# Side-chain replacements in a minibinder for dethiobiotin synthetase

Our target is dethiobiotin synthetase from Cyanobacteriota.

Here is its sequence: MDYKTACEFAIAQGLPTGENPDAFLLRLQAGEPPVPGQVTSLLLALSIIAEQSQEQQLLERHLVCALHRLAMESRQAFVQHKQSGLIWPPLLDQDLTRIAIAVGKIFAPQQAIALRPGQ

And here is the starting binder: SFEEFLKKLTDHELRNSAGNYRFFYKAFEAMGAEEDEELKRPLNAAKRNLRAVEKELRRRAAAQ

Computed backbone of the complex, before any changes:
Amino acid sequence: MDYKTACEFAIAQGLPTGENPDAFLLRLQAGEPPVPGQVTSLLLALSIIAEQSQEQQLLERHLVCALHRLAMESRQAFVQHKQSGLIWPPLLDQDLTRIAIAVGKIFAPQQAIALRPGQ
Amino acid sequence: SFEEFLKKLTDHELRNSAGNYRFFYKAFEAMGAEEDEELKRPLNAAKRNLRAVEKELRRRAAAQ
């Protein structure tokens, strides 16, 4: 699986164009659970991005936007609907934490890593 | 059960789910998961789930 394909998958989930009604972020914002396989594939895409972005030191702007929304706006949608009484799948809370952690690993201090000699 | 859950999904949701499982197992195959016990289990689970989704899609097509 190449870096570009993983990035395109993540962007499709977090920065949808309106042509993908089943994008992860759109479903949570609508109060719909993820479709089967969606979370596991997203986490895998994020892990590929994290491993391969360390060598590139640059992240494309659309990717950064999608990653931010996947970590922040998806959690916000989860909380808002839960407070309104929606019953989410039991593991979704943990999955959102896993997504946020995976995004954090992509955003890990790349500038700090690049500035540390002998890495 | 997973199969009973799939019967409640729309055709569009099922096709999206199949795409997610195909993305997943192709990525694991590229990583050599068939030769790694830690990766083999999630690979096989994705293949089983994909087969279940495709079976439901075929069932709906035959019912038309």

Every structure and outcome that follows is a computed prediction, with nothing measured in a lab.

## N20->T and F23->M

We begin with two replacements in the binder's second helix. N20 lies against target G37 and Q38 and has a backbone hydrogen bond to S41, while binder F23 meets target M1, A6, F9, S41 and A45.

The paired change is predicted to hurt binding. The variant has no reliable placement on the target, and we cannot say which replacement is responsible. The starting sequence remains our working design.

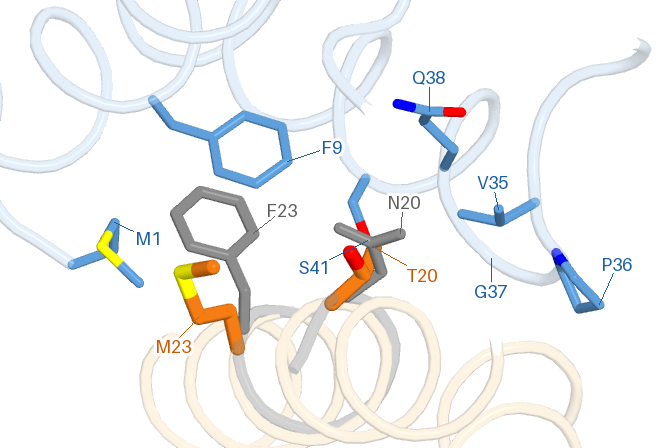
F23->M and N20->T are overlaid on the earlier pose, with old side chains in gray, new ones in orange, and target residues including F9, G37 and S41 in blue. Dashes in these pictures mark polar contacts in a single prediction; some don't hold up in repeat predictions, and the text doesn't count them.

## L6->A and N20->A

Now two binder residues become alanine: L6, which only grazes target P36 from the first helix, and N20, beside target G37 and Q38.

The pair is a predicted loss for binding, and the binder's position is uncertain. Trimming N20 seems the likelier cause, since L6 offers the target so little, though the leucine could also support the binder's own fold.

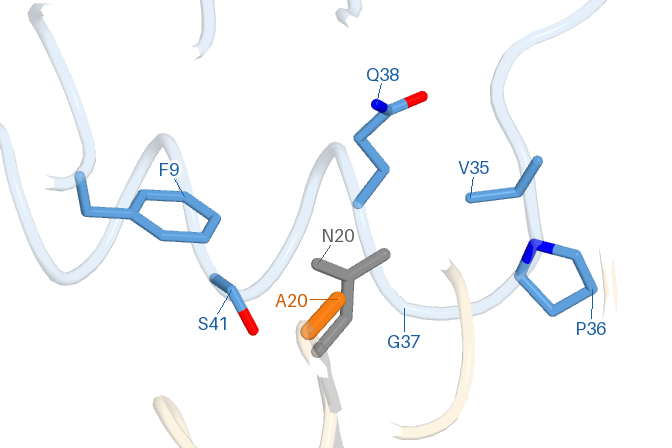
N20->A is shown near target G37, Q38 and S41.

## N16->Y and F23->V

Here we enlarge binder N16, which touches target D22 and V35, and shrink F23, the ring beside target A6 and F9.

Making both replacements should weaken binding, according to the prediction. No dependable arrangement emerges. Valine may leave a gap, or tyrosine may crowd the target's loops, and this variant cannot separate the two.

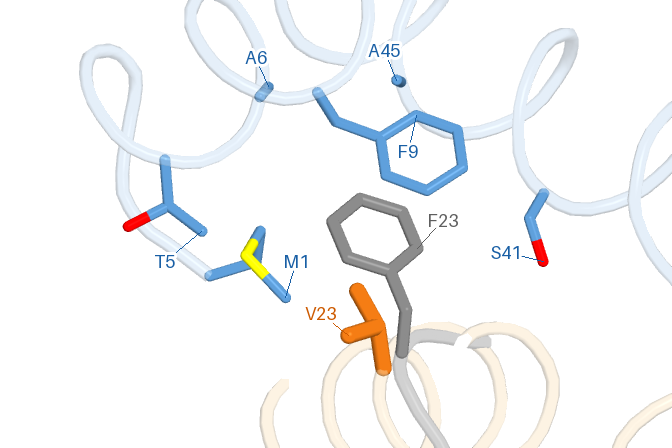
F23->V is overlaid on the earlier pose near target A6, F9 and A45.

## N16->S

Let's stay with N16, on the second helix against target D22 and V35, and change it alone to serine.

The computed outcome for engagement of the target is an improvement. Serine keeps the contact with D22 and gives up V35, so perhaps a shorter polar group sits more comfortably beside the aspartate. We carry S16 into the working design.

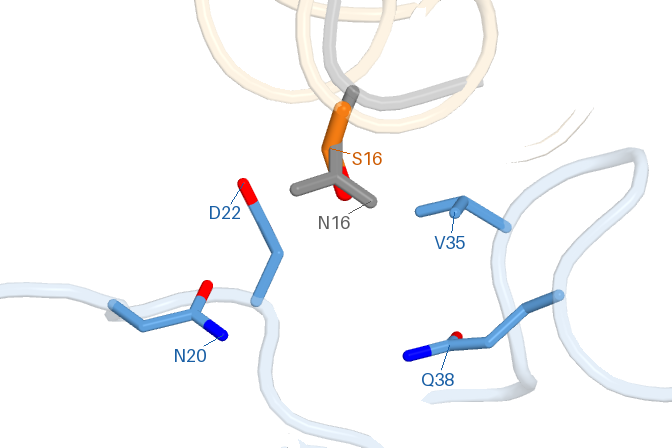
N16->S appears with the target's N20, D22, V35 and Q38.

## N20->Q

Binder N20 rests on target G37 and Q38. Glutamine offers the same amide on a chain one carbon longer.

The N20->Q change is expected to hurt binding. Glutamine keeps those neighbors and the backbone hydrogen bond to target S41, and also reaches F9. Binder E13 even loses its close approach to the like-charged target D22. These contacts don't explain the loss, and we keep asparagine.

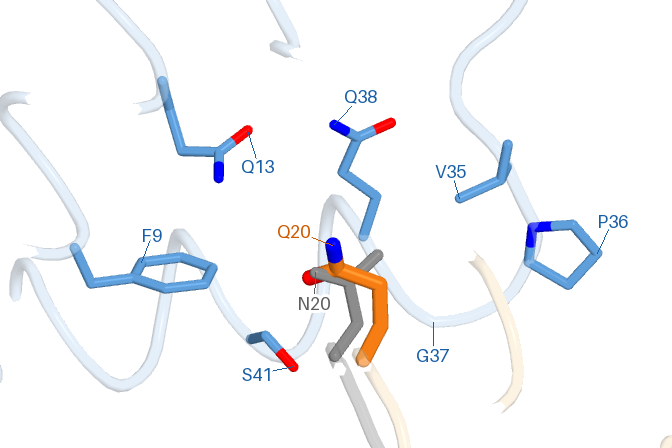
N20->Q is shown among target F9, G37, Q38 and S41.

## Y21->L

Next door, binder Y21 covers target P36 and G37 and forms a hydrogen bond with the G37 backbone.

Y21->L is a modelled loss for binding. Leucine touches only G37, and although binder F24 gains target S41, that evidently does not compensate. Tyrosine probably suits this loop because it supplies both a ring for the proline and a polar group for the backbone.

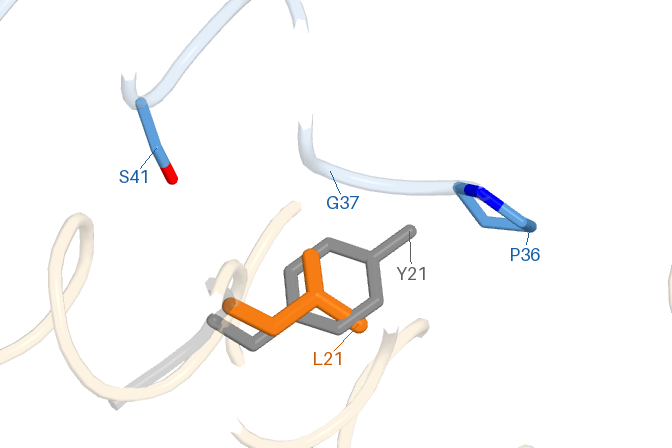
Y21->L appears beside target P36, G37 and S41.

## H12->E

Near the start of the second helix, binder H12 makes a hydrogen bond to target D22. Suppose we put glutamate there.

With H12->E, predicted binding becomes much weaker, and the binder cannot be placed with confidence. A plausible reading is that we have removed a well-suited partner for D22 and set a negative charge beside another.

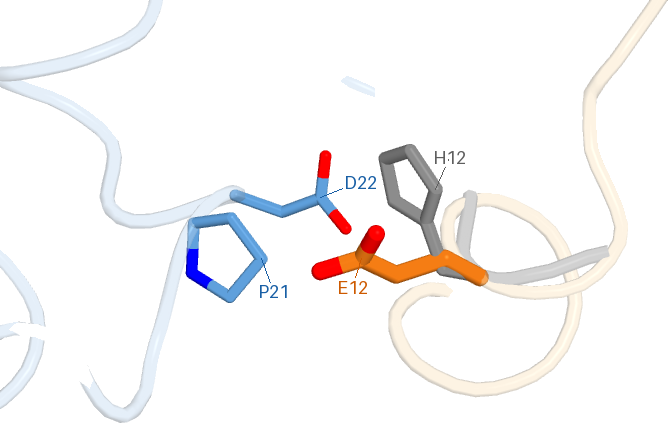
H12->E is overlaid on the earlier pose beside target P21 and D22.

## F23->A

This time binder F23 changes alone. Alanine removes the ring that spans target M1, A6, F9, S41 and A45.

The predicted outcome for engagement is a large loss, with no trustworthy geometry to inspect. The ring probably anchors the binder between the target's helices, where a methyl group would leave most of the space empty.

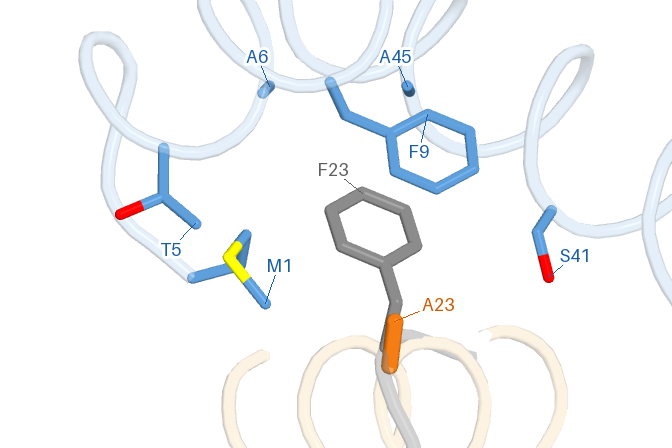
F23->A is overlaid on the earlier pose among target A6, F9, S41 and A45.

## E13->R

Binder E13, on the second helix, has mixed surroundings. It forms a salt bridge with target R27 and touches V35, yet lies near the acidic D22 and E32. Arginine reverses its charge.

The E13->R change is predicted to hurt binding badly, and the complex is left poorly defined. Facing R27 with another positive charge likely costs more than the nearby acids can repay.

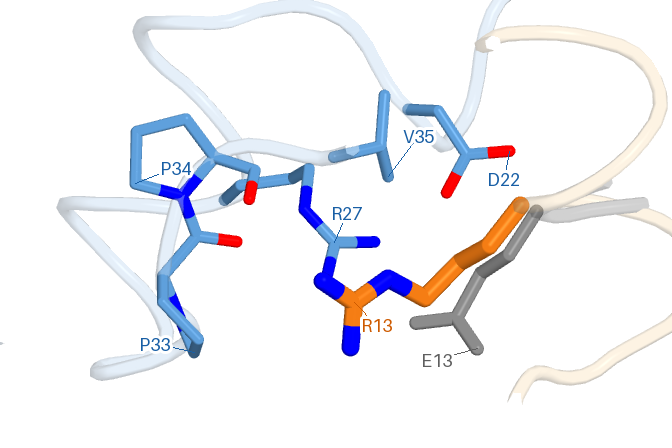
E13->R is overlaid on the earlier pose near target D22, R27 and V35.

## S17->Y

One turn along, binder S17 sits against target P36 and hydrogen-bonds to its backbone. What happens with tyrosine?

S17->Y is roughly binding-neutral in the prediction. But the binder adopts a different pose, with Y17 against target M72 and A100. The ring may not fit at the original site, so a similar result doesn't make these residues interchangeable. We keep serine.

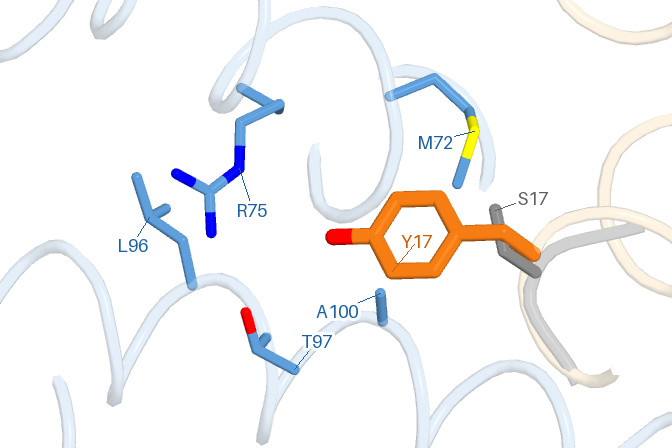
S17->Y is shown near target M72 and A100, with the old binder overlaid on the new pose.

## S16->I and F23->H

This variant puts a branched, nonpolar residue at binder S16, next to target D22, and a smaller, more polar ring at F23, next to target A6, F9 and A45.

Together, these replacements are expected to make binding much weaker. We get no credible pose. Each plausibly mismatches the polarity of its surroundings, but we cannot divide the loss between them.

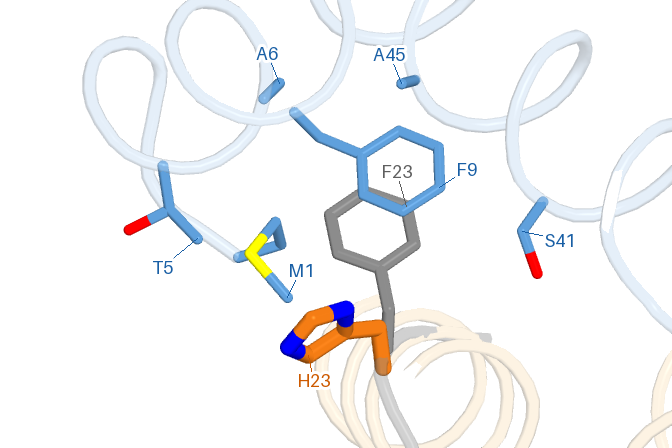
F23->H is overlaid on the earlier pose near target A6, F9 and A45.

## N20->D

Back at binder N20, against target G37 and Q38, aspartate preserves the shape while turning the amide into an acid.

For engagement of the target, the computed outcome is a large loss, and the binder's placement is unresolved. Burying a charge, or losing the amide's hydrogen-bond donor, may be costly this close to the target.

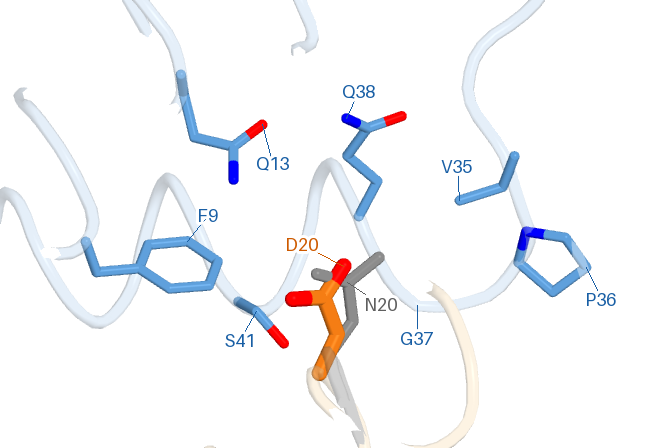
N20->D is overlaid on the earlier pose by target G37, Q38 and S41.

## L9->W

Binder L9 sits in the loop between the first two helices and leans on target P36. We replace it with tryptophan.

The L9->W change sharply hurts predicted binding. No convincing complex comes back, so we can only infer that the bulky ring crowds the proline or disturbs the binder's turn.

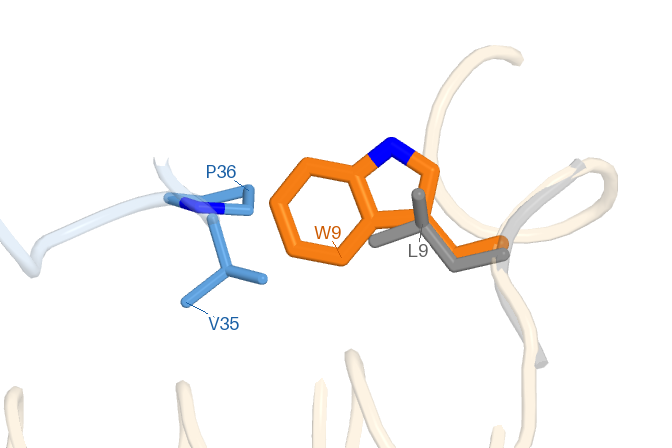
L9->W is overlaid on the earlier pose beside target V35 and P36.

## F5->Y and A27->M

These replacements lie on different binder helices. F5, on the first, touches target P36, and A27, on the second, touches target M1 and L44.

The pair is a predicted gain for binding. Y5 still meets P36, while M27 reaches target D2, T5, L44 and I48. Neither it nor binder F23 now touches target M1. Methionine's longer reach is a tempting explanation, but neither replacement is tested alone. Both join the working design, alongside S16.

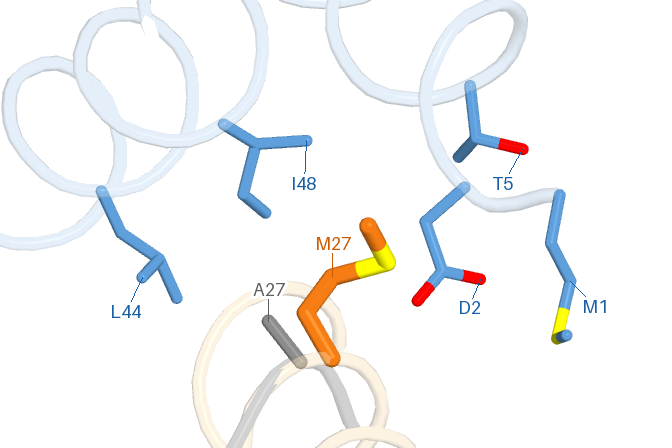
A27->M appears among target M1, D2, T5, L44 and I48.

## N20->S

On this new background we shorten binder N20, still against target G37 and Q38, to serine.

Adding N20->S to the binder is expected to make binding weaker. Serine retains G37 and the backbone hydrogen bond to target S41 but loses Q38, while binder F24 picks up S41. Since longer and charged residues also fare worse, asparagine seems to offer a suitable combination of length and neutral polarity.

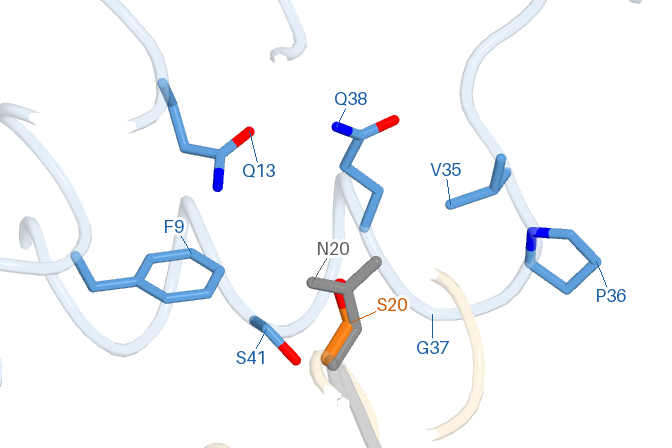
N20->S is shown with target G37, Q38 and S41.

## H12->S

We return to binder H12 and its hydrogen bond to target D22, this time with small, uncharged serine.

The modelled outcome for engagement is a large loss. Yet serine still hydrogen-bonds to D22, so the contacts don't account for it. Histidine's size or geometry may matter, which also warns us against blaming the glutamate result on charge alone.

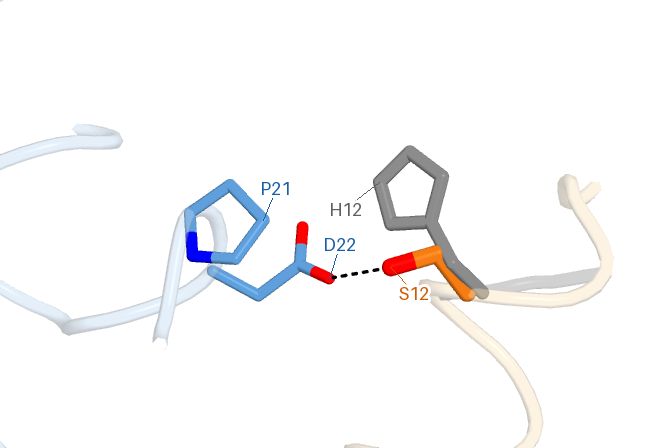
H12->S appears next to target P21 and D22.

## F28->M

Binder F28, on the second helix, rests against target L44. Methionine exchanges its rigid ring for a flexible, nonpolar chain.

The F28->M change is predicted to help binding greatly. M28 still touches L44, and binder M31 now meets target I48. Perhaps the flexible chain lets this part of the helix settle better against the target. We carry M28 forward.

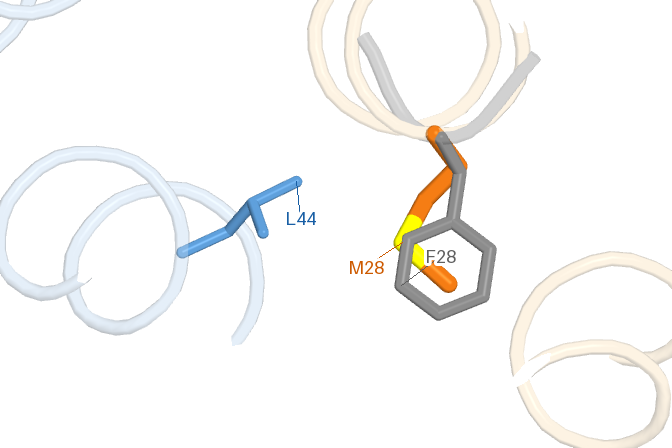
F28->M is shown against target L44.

## The design with F5->Y, N16->S, A27->M and F28->M

Our working design is now the best of the series, with predicted binding far better than the start's and a confidently modelled interface.

Here is its sequence: SFEEYLKKLTDHELRSSAGNYRFFYKMMEAMGAEEDEELKRPLNAAKRNLRAVEKELRRRAAAQ

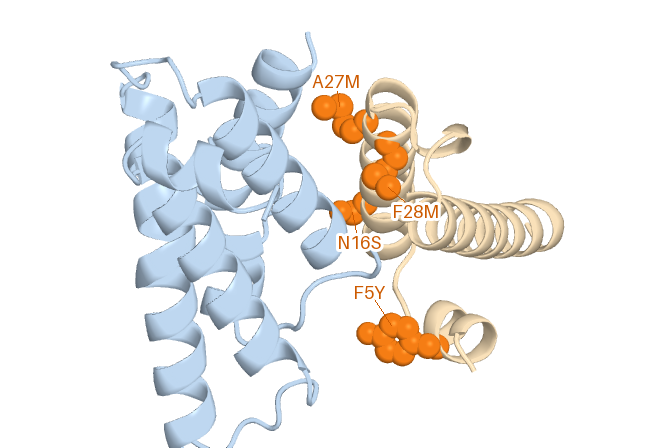
The whole complex shows the target in pale blue and the binder in pale orange, with orange spheres for the side chains changed by F5->Y, N16->S, A27->M and F28->M.

So what does this target want? First, the predictions favor a close fit around its loop at P36 and G37. Binder F2, Y5 and L9 gather on the proline, while S17 and Y21 add hydrogen bonds to the loop's backbone.

Second, they favor particular polar partners on the binder: histidine at 12 and a small serine at 16 for target D22, glutamate at 13 for target R27, and asparagine at 20 for target G37 and Q38.

Third, they favor nonpolar cover for the target's helices. Binder F23 supplies a ring by target A6, F9 and A45, and binder F24 covers target T40 and L44. Binder methionines at 27, 28 and 31 extend that cover over target T5, L44 and I48, with the clearest evidence at 28.

As for what to avoid in the binder, the predictions argue most strongly against tryptophan at 9, glutamate or serine at 12, charge reversal at 13, an acid at 20 and removal of the ring at 23. They also disfavor leucine at 21 and lengthening or shortening the side chain at 20.